# Mutating a minibinder against a Bacillus group-specific protein

The target was a group-specific protein from Bacillus, possibly just one domain of it: MVQDNYDLLCLGGMLKDLKEDKKQELWIVGNNLKYSEETWKRIKNHFGTTHVIPRFISNSSFSLDGLNPMNARIILLDTWWQNKNAVNLLKSFIPLARQCRQISNI

The starting binder had 68 residues: SPEERARDLVRRALRIQRVAAAKKRNHPEQAPDPEQLRDLLRVMLAHAAPYVPPEEVRRLERAIREVQ

Backbone model:
Amino acid sequence: MVQDNYDLLCLGGMLKDLKEDKKQELWIVGNNLKYSEETWKRIKNHFGTTHVIPRFISNSSFSLDGLNPMNARIILLDTWWQNKNAVNLLKSFIPLARQCRQISNI
Amino acid sequence: SPEERARDLVRRALRIQRVAAAKKRNHPEQAPDPEQLRDLLRVMLAHAAPYVPPEEVRRLERAIREVQ
């Protein structure tokens, strides 16, 4: 419960920063594309209107090809560890990302 | 603080191992590849290890060995 409020506060700040700097990207990582898209809908519903368009990291082995993490803010959903790209994300992308947050429930 | 973030990371890694074990038992078709899971937990351990007590490191190492 307290953890959930902190996650929402962090998400709000992240969305504000993304609105102010259009070069930054939001990446959403769940166990698969459908879950990530459904969770993003819930996030949008909570914060009302947002113009942020996220990139969803799917289970495709090509999902990370050509991506530059240095302008990425990454949200790891509660199921992220089941994504086939999870190890590569954690080793090679998250350390270079602008921000990474792991959230529990939305 | 880096210590609090590292303790949180260990806590999350241990939970992942428990959830994965339950998924293997109850829905094995949805269970992740065990070597991928071990690799993931090892990376989480490497990130946390400089900031947590040695007994926490050993706890996660045991959990990693138990992955099937």
């Amino acid at each position: 419960m307290v953890q959930d409020n902190y996650d929402l506060l962090c998400l709000g700040g992240m969305l504000k920063d993304l609105k102010e700097d259009k070069k930054q990207e939001l990446w959403i990582v769940g166990n698969n594309l459908k879950y990530s898209e459904e969770t993003w809908k819930r996030i949008k519903n909570h914060f009302g209107t947002t113009h942020v368009i996220p990139r969803f990291i799917s289970n495709s082995s090509f999902s990370l090809d050509g991506l530059n993490p240095m302008n990425a803010r990454i949200i790891l959903l509660d199921t992220w560890w089941q994504n086939k790209n999870a190890v590569n994300l954690l080793k090679s992308f998250i350390p270079l990302a602008r921000q990474c947050r792991q959230i529990s429930n939305i | 603080s880096p210590e609090e973030r590292a303790r949180d990371l260990v806590r999350r890694a241990l939970r992942i191992q428990r959830v994965a074990a339950a998924k293997k038992r109850n829905h094995p078709e949805q269970a992740p590849d065990p070597e991928q899971l071990r690799d993931l937990l090892r990376v989480m351990l490497a990130h946390a290890a400089p900031y947590v007590p040695p007994e926490e490191v050993r706890r996660l190492e045991r959990a990693i060995r138990e992955v099937q």

The site ran from target W80 to P95 and was mostly helical, with N83 and K84 in a loop. The binder's first helix lay against W81 and reached Q82 and Q102, while its second crossed W80, A86, V87, L90 and K91.

All structures and changes in binding here came from computation, not experiment. Each variant was built on, and compared with, the best design so far: the template.

## V19→A

V19→A scored above the starting design and became the template. In the binder's first helix, both valine and alanine rested against target W81. Alanine may have helped by keeping that contact while suiting a helix better.

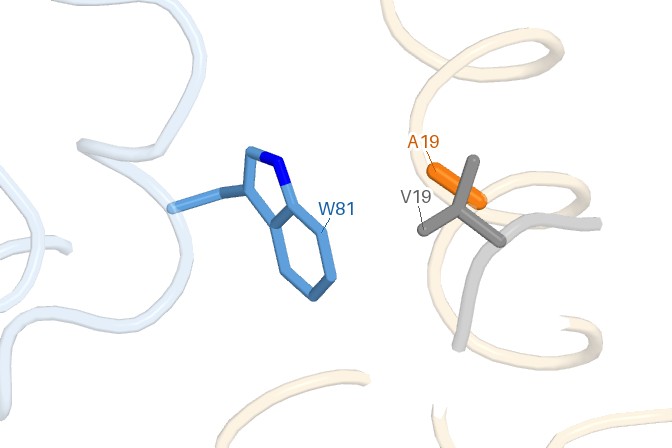
Binder V19→A beside target W81, with the old side chain gray, the new one orange and target residues blue. Throughout, dashed lines are the polar contacts of just the one model drawn; the text follows the consensus of the predictions, so the two can differ.

## R12→S and K23→L

Together, R12→S and K23→L were superior by the score, and both were kept. Serine hydrogen-bonded to target Q102, where arginine had packed. Farther along the first helix, lysine had only grazed Q82, whereas leucine lay against both Q82 and W81. A nonpolar neighbor plausibly suited the tryptophan, but neither mutation was tested alone.

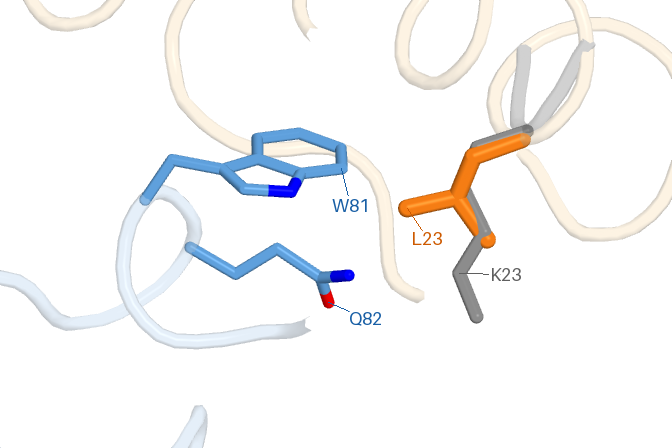
Binder K23→L with target W81 and Q82.

## D39→L

D39→L scored about level with the template and was not kept. Leucine, in the second helix, packed against target V87, which aspartate had only brushed. The added nonpolar contact brought no clear predicted gain.

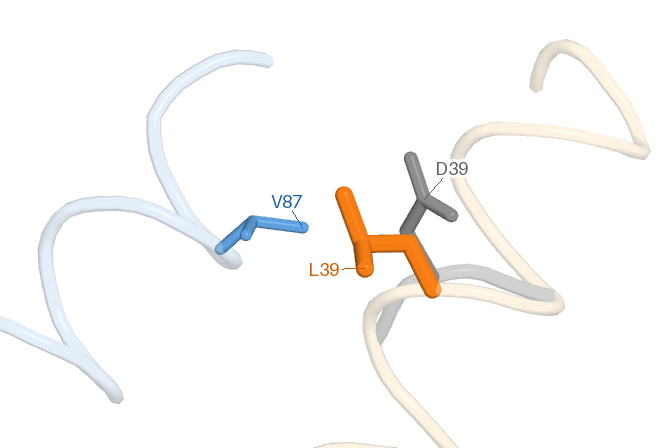
Binder D39→L with target V87.

## L23→I

L23→I scored far below the template. Isoleucine hardly reached target W81 and Q82, and binder S12 lost its hydrogen bond to Q102. Isoleucine is as greasy as leucine but branches closer to the backbone, so shape probably mattered here.

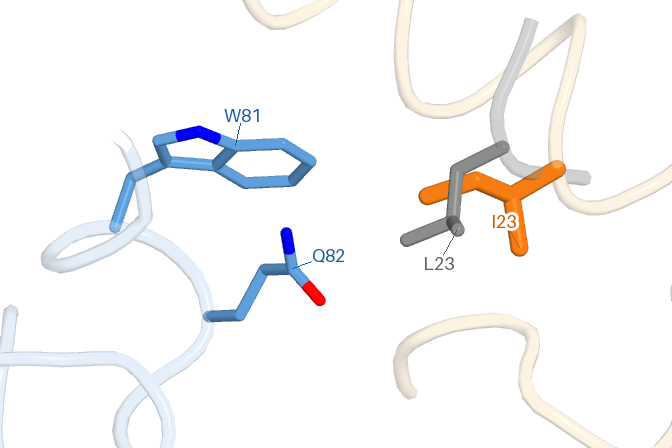
Binder L23→I with target W81 and Q82.

## L23→Q and V43→W

The pairing of L23→Q and V43→W was far inferior by the score. Leucine had covered target W81 and Q82, and valine, in the second helix, had sat against L90 and K91. The variant had no reliable pose, so added polarity at 23 and bulk at 43 were only suspects.

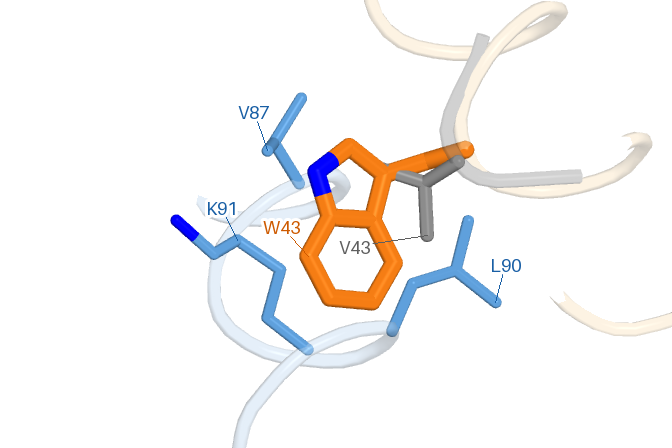
Binder V43→W with target V87, L90 and K91.

## I16→Y

With I16→Y, the binder scored far below the template. Isoleucine, in the first helix, had packed on target W80 and W81. Tyrosine still met W81 and hydrogen-bonded to W80 and Q102, and binder L37 gained contact with W81. However, binder S12 lost its bond to Q102, L23 left Q82, and L40 left W80. The ring apparently disturbed a close fit that new hydrogen bonds could not replace.

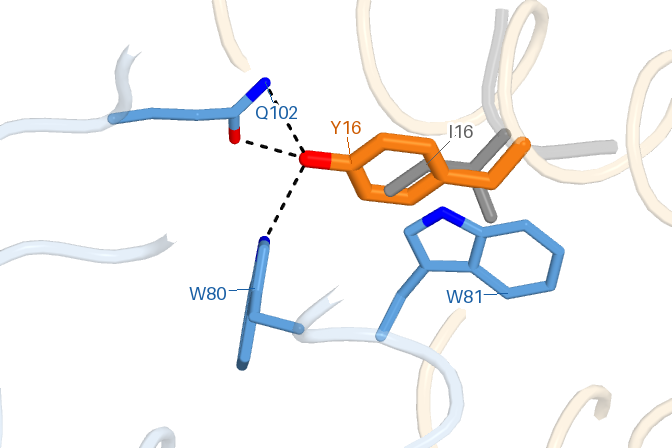
Binder I16→Y with target W80, W81 and Q102.

## A19→M and V43→R

A19→M with V43→R also scored far below the template. Alanine had lightly touched target W81, and valine had lain against L90 and K91. No trustworthy pose emerged. Either longer side chain could have crowded the interface, and arginine would have brought positive charge near K91.

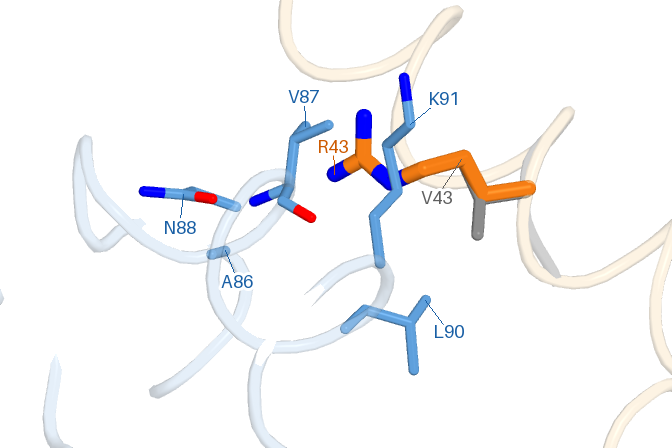
Binder V43→R, with the variant laid onto the earlier design's pose, beside target A86, V87, N88, L90 and K91.

## Q36→H and M44→F

The variant carrying Q36→H and M44→F was far superior by the score and became the template. Both mutations lay in the second helix. Glutamine had hydrogen-bonded to the backbone of target N83; histidine kept that bond, added one to the W81 backbone and leaned against K84. Methionine had skimmed L90, whereas phenylalanine packed against L90 and W80.

Better polar anchoring and fuller nonpolar packing may both have contributed. The gain came even though binder S12 lost its bond to Q102.

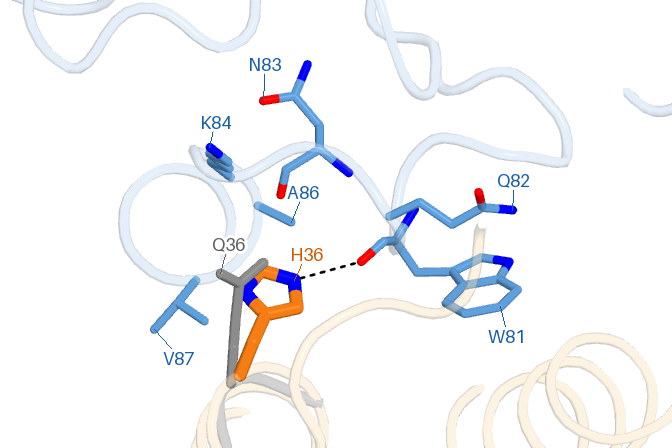
Binder Q36→H with target W81, Q82, N83, K84, A86 and V87.

## H36→N

H36→N was inferior by the score. Asparagine only brushed target N83 and V87, giving up histidine's backbone hydrogen bonds and its contact with K84. Polarity alone seemed insufficient: asparagine may have lacked the reach of histidine or the original glutamine.

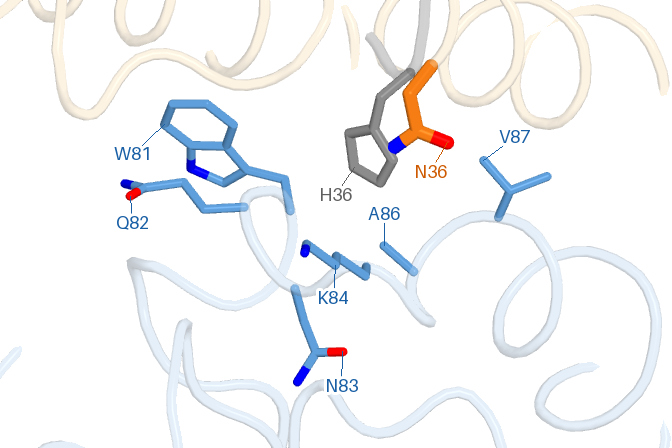
Binder H36→N with target W81, Q82, N83, K84, A86 and V87.

## I16→T

I16→T left the binder scoring far below the template. Threonine kept the contact with target W81 but lost W80. Taken with the tyrosine result, this suggested that position 16 needed a medium-sized, nonpolar side chain fitted to both tryptophans.

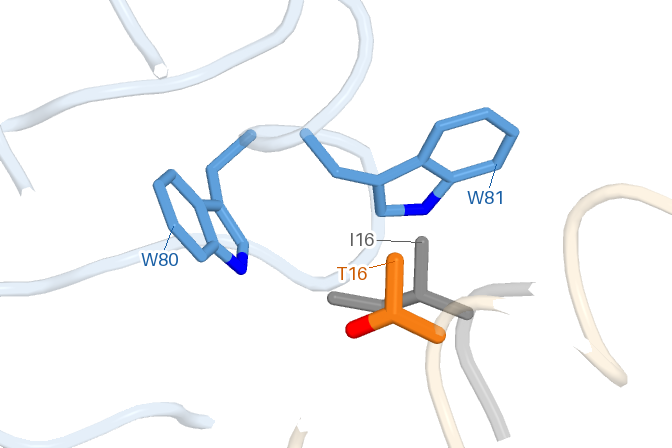
Binder I16→T with target W80 and W81.

## A20→P and H47→R

By the score, A20→P with H47→R was far inferior. Alanine had rested on target W81, while histidine, in the second helix, had packed on L90 and hydrogen-bonded to its backbone. The variant could not be placed with confidence. Proline may have distorted the first helix, but its effect could not be separated from arginine's.

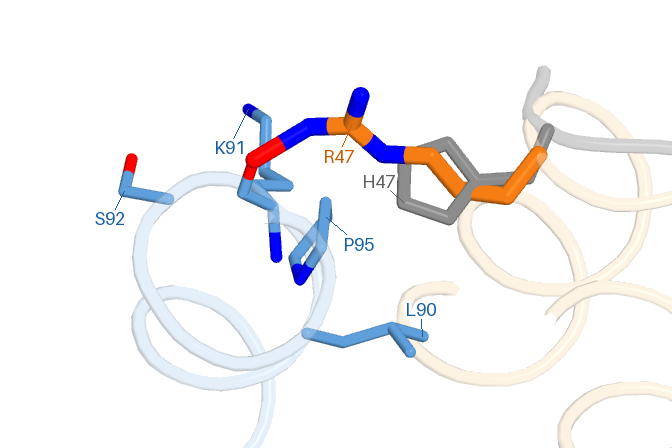
Binder H47→R with target L90, K91, S92 and P95.

## V43→S

On its own, V43→S scored far below the template. Valine's packing against target L90 and K91 gave way to an uncertain pose. Small, polar serine was probably a poor partner for leucine and the hydrocarbon stem of lysine.

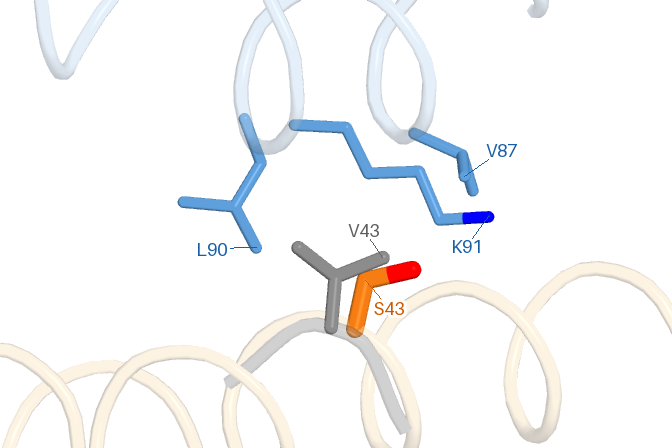
Binder V43→S with target V87, L90 and K91.

## S12→K and F44→M

Combining S12→K and F44→M gave a variant inferior by the score. Serine no longer had a steady target contact, and lysine only grazed Q102. Methionine lost phenylalanine's packing on target W80 and scarcely met L90, while binder L23 lost contact with W81. This was consistent with a useful ring at 44, though lysine may have shared the blame.

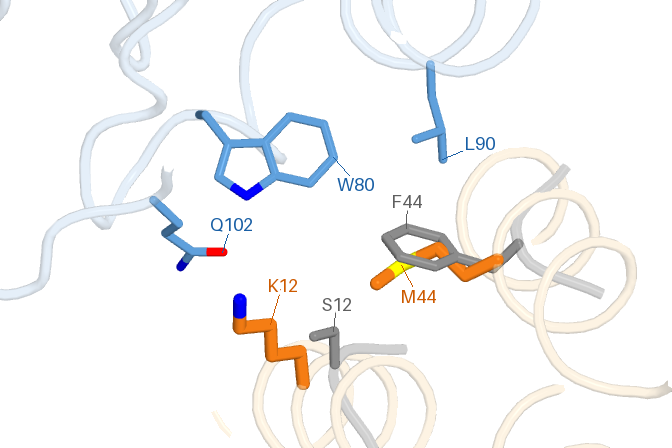
Binder F44→M and S12→K with target W80, L90 and Q102.

## Q30→I

Q30→I scored much the same as the template, which stayed in place. In the binder's loop, glutamine had just brushed target Q82, and isoleucine made no lasting contact. This position seemed to contribute little.

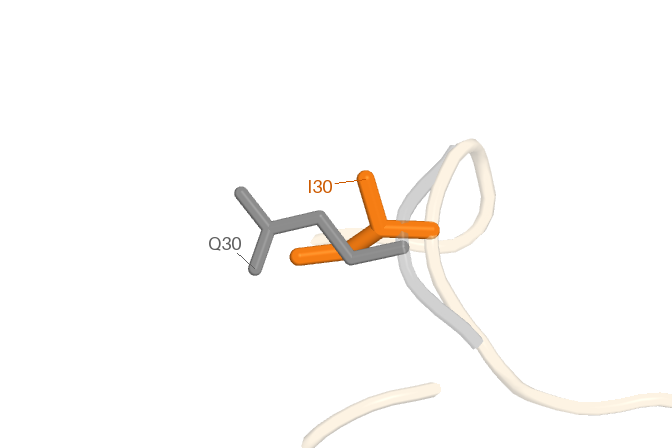
Binder Q30→I, with no target residue close enough to be drawn.

## L23→Q and H47→W

L23→Q alongside H47→W was far inferior by the score. Glutamine held on to target W81 but lost Q82. Tryptophan lay against P95, abandoning histidine's packing and backbone hydrogen bond at L90. Either loss could have driven the result.

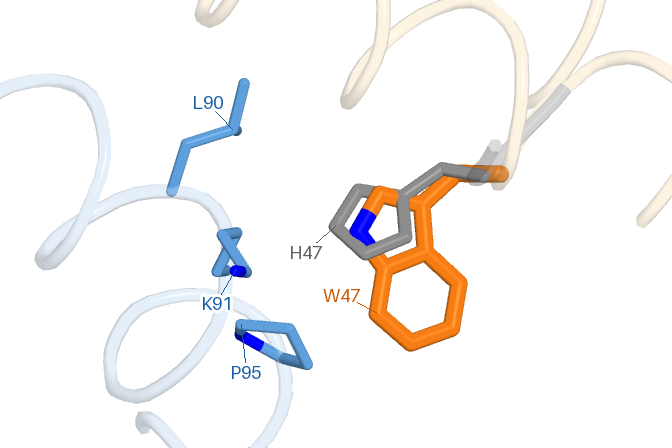
Binder H47→W with target L90, K91 and P95.

## H36→I and V43→Y

The double mutation H36→I and V43→Y scored far below the template. No dependable pose was found. Isoleucine's side chain could not supply histidine's hydrogen bonds to the target W81 and N83 backbone, and tyrosine may have been too large for valine's place beside L90 and K91.

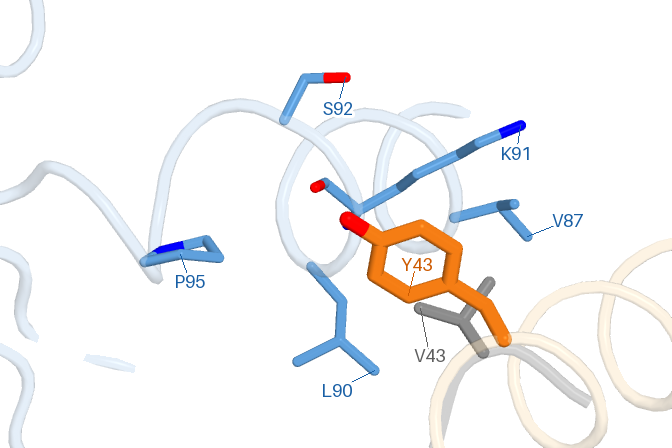
Binder V43→Y, with the variant laid onto the earlier design's pose, beside target V87, L90, K91, S92 and P95.

## A19→N and L40→N

With A19→N and L40→N, the binder was far inferior by the score. Alanine had packed on target W81, and leucine, in the second helix, had nestled among W80, W81, A86, V87 and L90. The new pose was unreliable. Putting polar amides against this nonpolar surface was probably costly, though neither mutation was isolated.

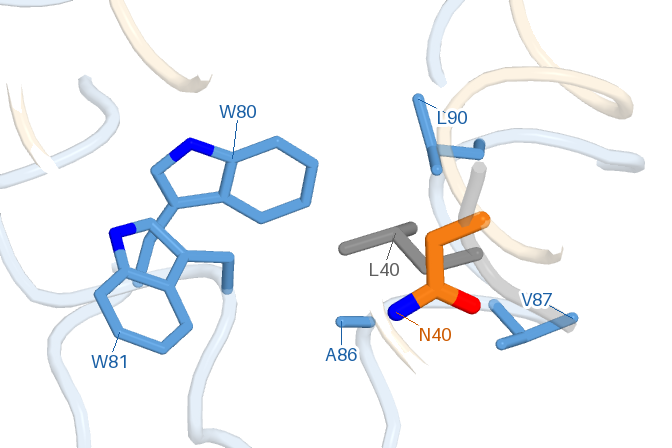
Binder L40→N with target W80, W81, A86, V87 and L90.

## The final design

The best design carried R12→S, V19→A, K23→L, Q36→H and M44→F. It scored far above the start, and its interface was predicted with confidence.

Its sequence was: SPEERARDLVRSALRIQRAAAALKRNHPEQAPDPEHLRDLLRVFLAHAAPYVPPEEVRRLERAIREVQ

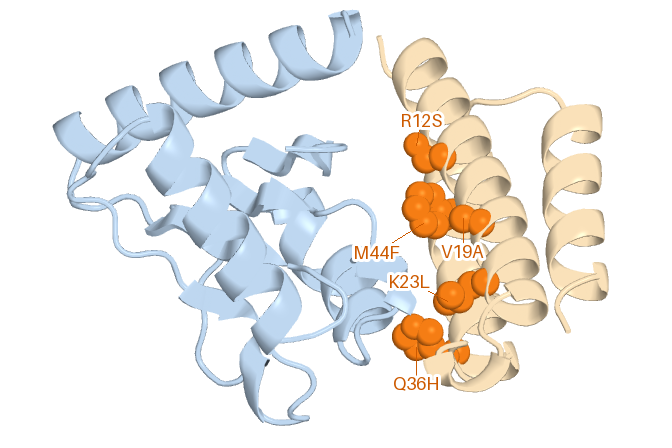
The final complex, with the target pale blue, the binder pale orange and side chains that differ from the start as orange spheres.

## What this target wants

The predictions favored close nonpolar packing around target W80, W81 and L90. On the binder's first helix, that meant isoleucine at 16, small alanines at 19 and 20, and leucine at 23, with loop residue P32 also covering W81 and Q82. On the second, it meant leucine at 40, compact valine at 43 and phenylalanine at 44.

Histidines flanked this patch and hydrogen-bonded to the target's backbone, H36 at W81 and N83, and H47 at L90. Support for A20, L40, F44 and H47 came only from contacts and paired mutations.

The predictions argued against tyrosine or threonine at 16, isoleucine at 23, asparagine at 36 and serine at 43. Bulky residues at 43 and proline at 20 also looked risky, although they never appeared alone. Extra hydrophobicity at 30 or 39 offered no clear benefit: the models favored side chains that fitted the central patch and kept the backbone hydrogen bonds beside it.